Target: a bacterial DUF1851 domain-containing protein.

Target sequence: MAPLDWDHLFVDASRLDMERIVEPWNGLVHGPIRPIGMSMFGDVYFDRSDGVVARIDVLEGGVVPVADDRAHFRRLMNTPEWARDALLIEGVALLHQRGIVPGAGECYAFAPHPIFTGSINWDHVMLLSPVVWHSICAQSLRASSRAS

Starting minibinder sequence: DDDDDDDDDDFFSEEELEEAAFIKREASKNEEDEEDMSRAEMLIVILVVLEKFIEELKASGDPPDVRQAKRMRKVYKEELKKEEEEEEEE

This is the structural model for those sequences.
Amino acid sequence: MAPLDWDHLFVDASRLDMERIVEPWNGLVHGPIRPIGMSMFGDVYFDRSDGVVARIDVLEGGVVPVADDRAHFRRLMNTPEWARDALLIEGVALLHQRGIVPGAGECYAFAPHPIFTGSINWDHVMLLSPVVWHSICAQSLRASSRAS
Amino acid sequence: DDDDDDDDDDFFSEEELEEAAFIKREASKNEEDEEDMSRAEMLIVILVVLEKFIEELKASGDPPDVRQAKRMRKVYKEELKKEEEEEEEE
Repeated sequence: MAPLDWDHLFVDASRLDMERIVEPWNGLVHGPIRPIGMSMFGDVYFDRSDGVVARIDVLEGGVVPVADDRAHFRRLMNTPEWARDALLIEGVALLHQRGIVPGAGECYAFAPHPIFTGSINWDHVMLLSPVVWHSICAQSLRASSRAS
Repeated sequence: DDDDDDDDDDFFSEEELEEAAFIKREASKNEEDEEDMSRAEMLIVILVVLEKFIEELKASGDPPDVRQAKRMRKVYKEELKKEEEEEEEE
């Protein structure tokens, strides 16, 4: 079990404009949020007012409860099975091997969004600002729900 | 005070949807005389919305975001070509 490092799995959210990033999800997330972090693929983890930790799921769409509180969330971060699935650790490792590592204010973005292909394509990953990536994700998910 | 800027955030106008349908019709003339909405149609709609997003980014003066959005536009155009070729092979 390799040690998990927050800096390798989460974008530094302290300098991000989270209000602008989550704007495309209007209707699911309202008002100011208290972000905890954003995964390298754009999922935003935040505190709900009742203390539950939730995330915006940019690949499936929606706000998903993650943990009962921050202590529970911290235990999940140290749980390899959770981290592998939630944070796509194998994909991050592959992208690091290829020298594809986000800079400040960047995240990984799939091109195109996996809703169109049915699966993640690790050969087609871009580095984008979260503002751009979240807009693309929200639009892709809206288009897919109309087609259904 | 009497601005109408807010209506562009969550809904697409009828004109934007008509433009997407026009683009779809142009792109699919050779194959899809019987098909309902397809993955290619979804890609065309997203390309129209992405064009609008690029214009908004230009207005904000964020050149790196504009370049990134344009690169993604190119990816979606290539994906549309692939989708149409796969439909043709059927």

All structures, and all gains or losses in binding, were computed rather than measured.

## Mutant 1: M72N

M72N was predicted to be a large regression from the parent sequence (the best design so far, here the starting one). M72, on binder helix 3, had packed against target A111, M126 and I136, whereas the mutant could not be placed on the target with confidence. A short, polar asparagine probably could not fill this hydrophobic patch. The change was dropped.

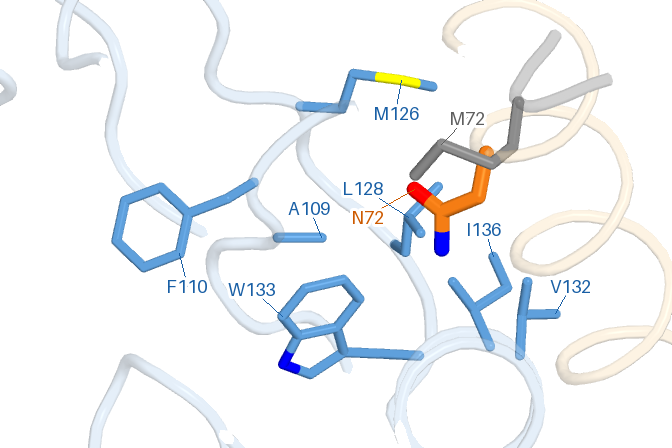
M72N laid onto the parent pose near target M126, L128 and I136, with the old side chain gray, the new one orange and target residues blue. Here and below, any dashes link polar atoms that lie close in one sampled model; the text follows the consensus of the predictions, so the two can differ.

## Mutant 2: I46M

With I46M, predicted affinity rose sharply. On binder helix 2, isoleucine had rested against target F116, S140 and A143. Methionine kept S140 but exchanged the others for I136 and Q139. Its longer, unbranched side chain may have fitted better along the target helix bearing these residues. I46M was carried forward.

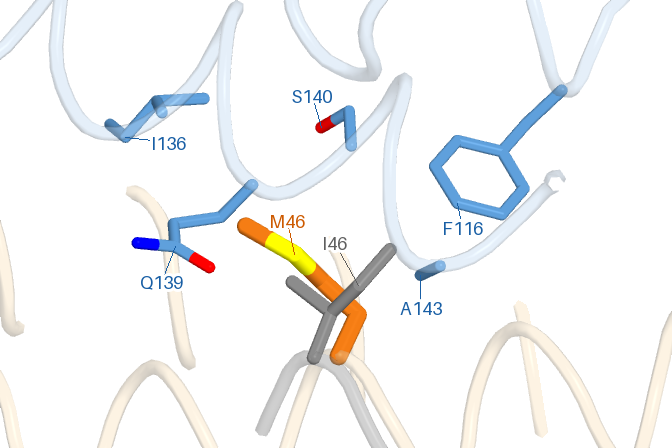
I46M with target F116, I136, Q139, S140 and A143.

## Mutant 3: M72I

M72I underperformed the parent sequence in the predictions. Isoleucine retained target M126 and I136 and added L128, while binder L50 came against I136, but the contact with target A111 was lost. Hydrophobicity thus appeared to preserve the pose where asparagine had not, although methionine's reach and flexibility seemed to suit the site better. M72 was retained.

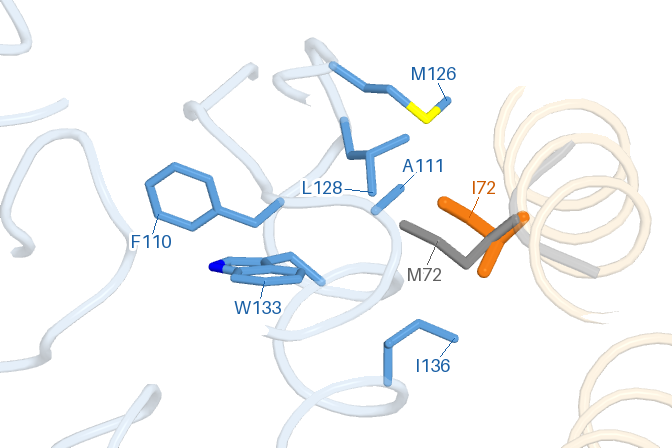
M72I with target A111, M126, L128 and I136.

## Mutant 4: E34K, M42K, F53A

Together, E34K, M42K and F53A marked a large predicted step down from the parent sequence. Binder loop residue 34, previously without a steady contact, only grazed target I115 and F116. On helix 2, residue 42 moved from target S144 to T117, and residue 53 kept S135 but traded V132 for I136.

The pose shifted: binder V45 and V49 met target F116 and L50 met I136, but R39 and L43 lost their hold on F116, and M46 left Q139. Both the new charge at 42 and the loss of the ring at 53 could have contributed, but their effects were not separable. None of the changes was kept.

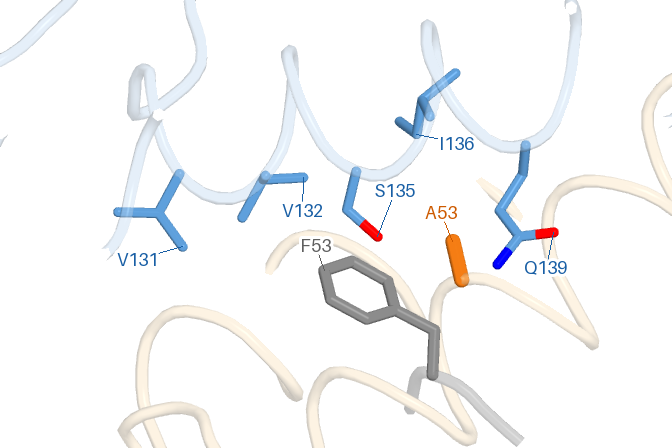
F53A with target V132, S135 and I136.

## Mutant 5: Q68E, M72A, V75T

When the binder carried Q68E, M72A and V75T, its expected affinity fell steeply, and no reliable pose emerged. In the parent's helix 3, Q68 had lain against target L128 and V132 and hydrogen-bonded to the S129 backbone. M72 had covered target A111, M126 and I136, and V75 had contacted A111 and P112. The changes added charge, removed bulk and introduced a hydroxyl along a largely nonpolar surface, so any of them might have been responsible. All were discarded.

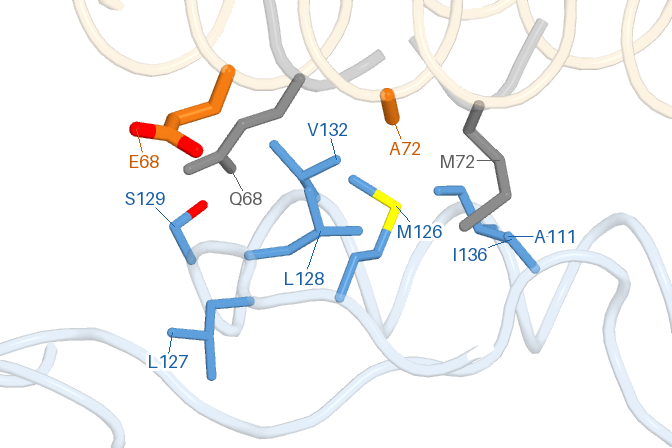
Q68E and M72A with target A111, M126, L128, S129, V132 and I136.

## Mutant 6: D65E

D65E outperformed the parent sequence in predicted binding. Aspartate, on binder helix 3, had hydrogen-bonded to target S129 and packed against V132. Glutamate preserved both interactions, added packing with S129 and formed a salt bridge with target R20. The extra methylene presumably brought the same negative charge within reach of the arginine. D65E joined the parent sequence.

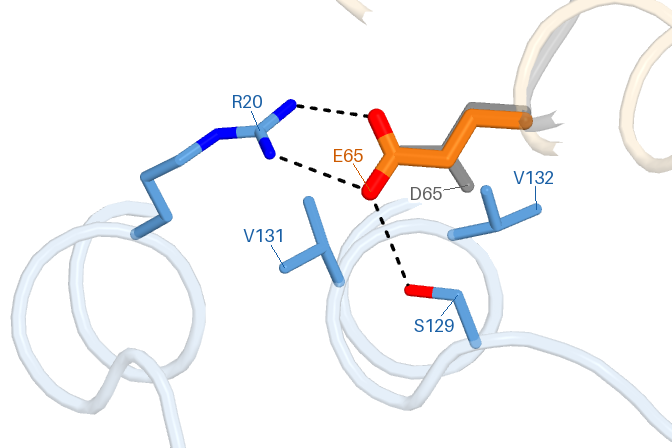
D65E with target R20, S129 and V132.

## Mutant 7: K24Q, D36F, L50H

The combination of K24Q, D36F and L50H was a large computed setback. In the parent, K24 on binder helix 1 had no lasting target contact, loop residue D36 had brushed target R146 and A147, and L50 on helix 2 had lightly touched I136. The mutant yielded no dependable pose. A polar histidine beside the hydrophobic I136 was a plausible cause, but it was not tested alone. The set was rejected.

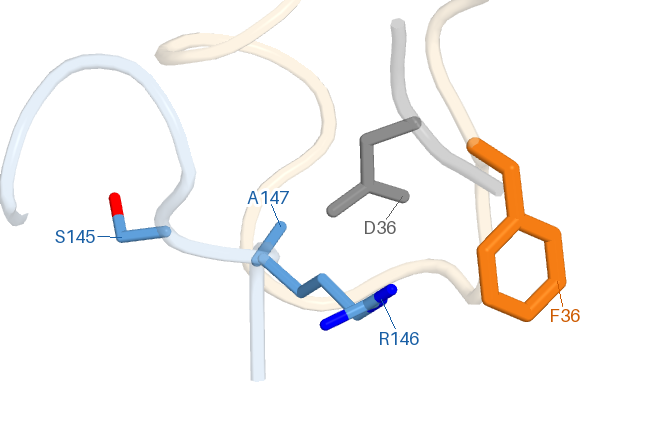
D36F laid onto the parent pose near target S145, R146 and A147.

## Mutant 8: F53Q

F53Q was predicted to lower affinity greatly. The phenylalanine on binder helix 2 had packed against target V132 and S135. Glutamine instead hydrogen-bonded to the V132 backbone and to S135, while binder M46 gained contact with target F116 and L50 with I136. These additions apparently did not compensate for the ring, perhaps because polar groups must give up bonds to water to form such interactions. F53 was retained.

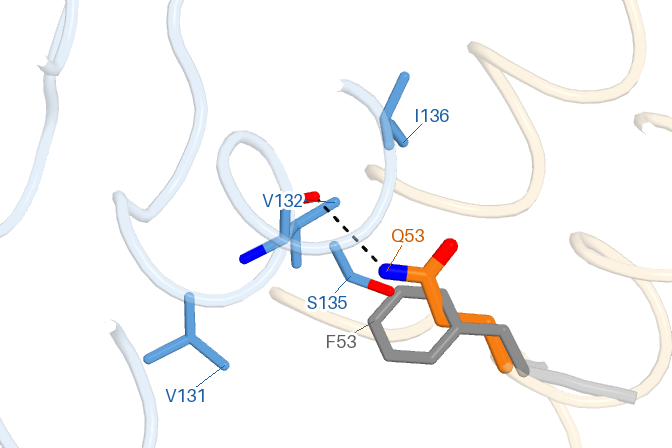
F53Q with target V131, V132, S135 and I136.

## Mutant 9: M46L

M46L fell short of the parent sequence in the predictions. Leucine kept target Q139 and picked up F116, but lost I136 and S140. Binder M72 gained target L128 and Y76 gained I136, yet Y76 lost its hydrogen bond to S140. With both isoleucine and leucine faring worse than methionine, position 46 appeared to prefer a long, unbranched side chain. The change was not kept.

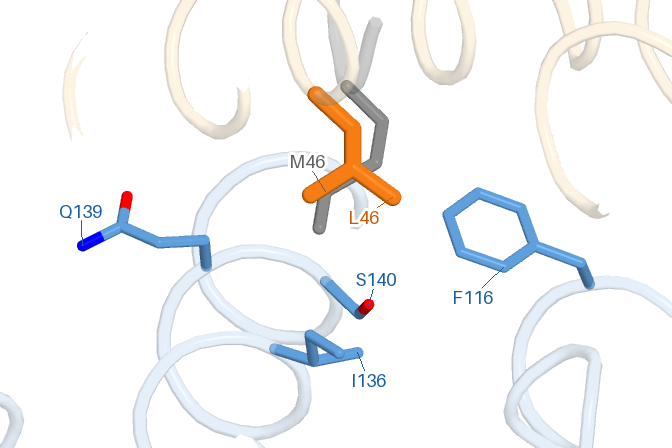
M46L with target F116, I136, Q139 and S140.

## Mutant 10: M42V

M42V produced no appreciable predicted change from the parent sequence. Methionine on binder helix 2 had contacted target F116, A143 and S144. Valine lost only S144, and binder M46 gained F116. A smaller nonpolar side chain therefore seemed sufficient here, but M42 stayed in the parent.

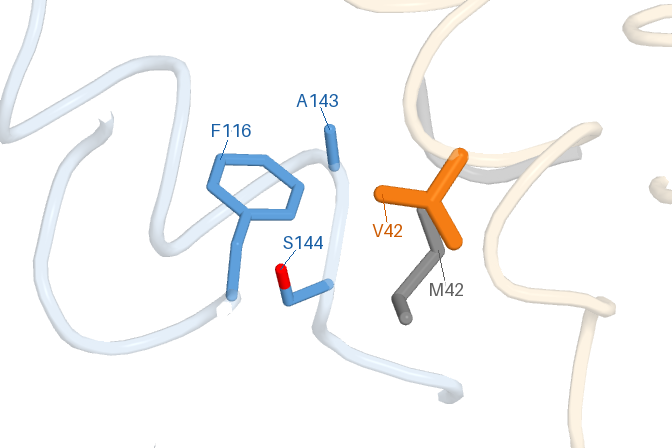
M42V with target F116, A143 and S144.

## Mutant 11: R39K

With R39K, modelled affinity held steady. Arginine on binder helix 2 had donated a hydrogen bond to the backbone of target F116. Lysine preserved that bond and also packed against F116, suggesting that either long, basic side chain could serve. The parent sequence was unchanged.

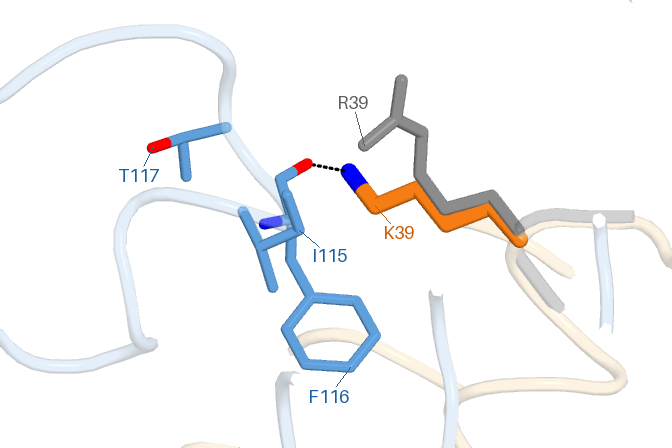
R39K with target I115, F116 and T117.

## Mutant 12: D36Y

D36Y roughly matched the parent sequence in predicted binding. Aspartate in the binder loop had made only glancing contact with target R146 and A147, and tyrosine found no steady partner. Although the pose shifted, this peripheral position seemed to contribute little. The change was not adopted.

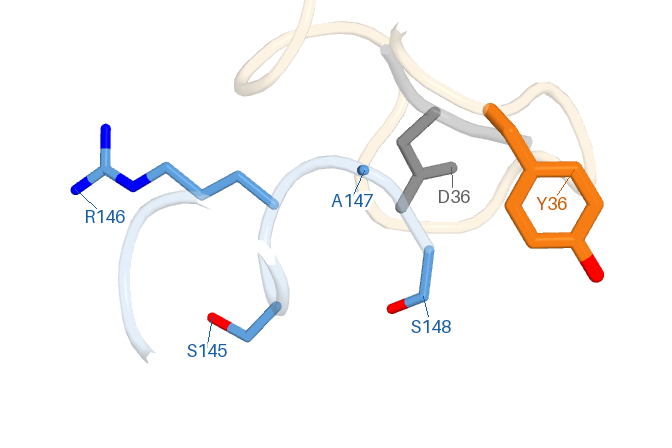
D36Y near target S145, R146, A147 and S148.

## Mutant 13: R39K, L50I, D62H

R39K, L50I and D62H together were a predicted improvement on the parent sequence. K39 again kept the backbone hydrogen bond to target F116 and added packing. I50 settled against target I136, which leucine had only skimmed. In a binder loop, H62 lay against target R20, whereas aspartate had lacked a steady contact. Binder M46 also gained packing with target F116, and Q68 with S129.

Because R39K alone had been neutral, the gain probably involved L50I, D62H or both, but neither was isolated. All three changes were carried forward.

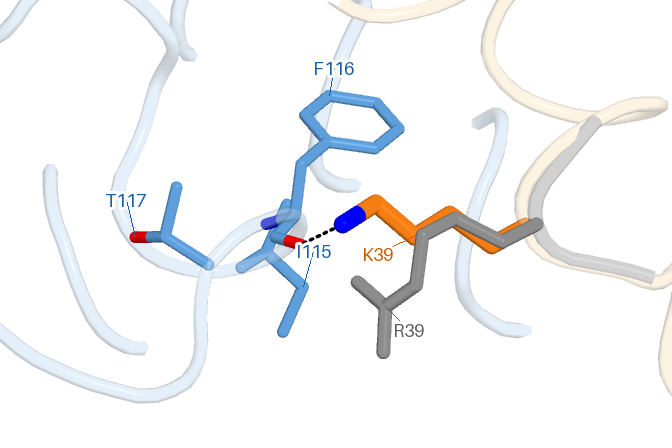
R39K with target I115, F116 and T117.

## Mutant 14: V75L

When the binder carried V75L, its predicted affinity fell. Valine on helix 3 had sat against target A111 and P112. Leucine kept A111 but exchanged P112 for M126, and binder M42 lost contact with target A143. The larger side chain may have fitted less well beside the proline and disturbed the seating of the helices. V75 was retained.

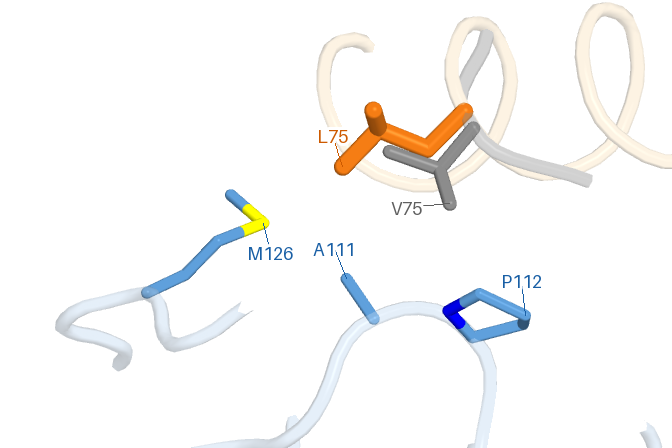
V75L with target A111, P112 and M126.

## Mutant 15: Q68S

Q68S greatly underperformed the parent sequence in the predictions. Glutamine had packed against target L128, S129 and V132 and hydrogen-bonded to the S129 backbone, whereas serine kept only V132. Binder E65 gained target V131, but on helix 2, K39 lost both its hydrogen bond and its packing with F116, and M42 left A143. Serine was probably too short to anchor helix 3, with consequences across the interface. The change was dropped.

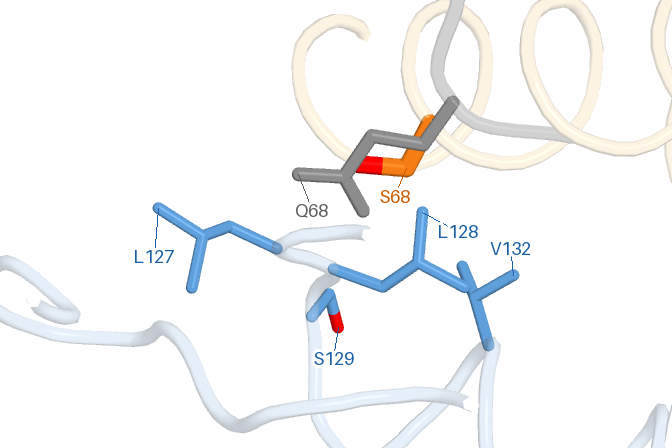
Q68S with target L128, S129 and V132.

## Mutant 16: E34A

E34A left predicted binding essentially level with the parent sequence. Glutamate in the binder loop had made no persistent target contact, and alanine only brushed target A147, consistent with a position at the margin of the interface. The change was not adopted.

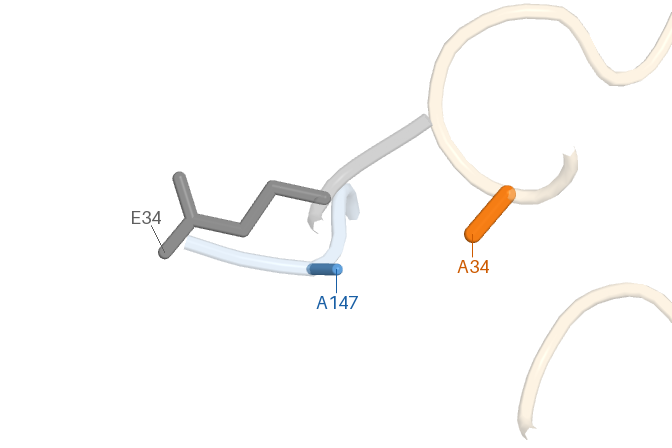
E34A near target A147, with the parent binder laid onto the new pose.

## Final design and target preferences

The best design overall was mutant 13, which differed from the start by R39K, I46M, L50I, D62H and D65E. It was predicted to bind far better than the starting design, and its interface was modelled with confidence.

Final sequence: DDDDDDDDDDFFSEEELEEAAFIKREASKNEEDEEDMSKAEMLIVMLVVIEKFIEELKASGHPPEVRQAKRMRKVYKEELKKEEEEEEEE

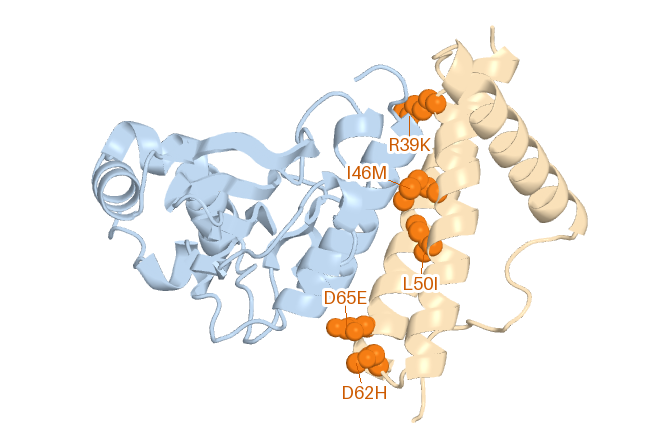
The final complex, with the target pale blue, the binder pale orange and side chains that differ from the start as orange spheres.

The predictions favored a largely hydrophobic interface carried by binder helices 2 and 3. On helix 2, they preferred methionine at 46 against the target helix around Q139 and S140, and phenylalanine at 53 over target V132 and S135. Isoleucine at 50, against target I136, was part of a favorable set. On helix 3, they preferred methionine at 72 across target A111, M126 and I136, and compact valine at 75 beside P112. Binder L43 and Y76 both packed against target F116, and Y76 hydrogen-bonded to S140 and the H113 backbone, but neither was varied.

Among polar residues, the predictions favored side chains long enough to reach a specific target partner: glutamine at 68 for the S129 backbone, glutamate at 65 for R20, and either lysine or arginine at 39 for the F116 backbone. Valine was tolerated at 42, and the single changes at loop positions 34 and 36 made little difference. The changes to avoid, by these predictions, were polar replacements at 53 or 72, shortening at 68, branched side chains at 46 or 72, and added bulk at 75.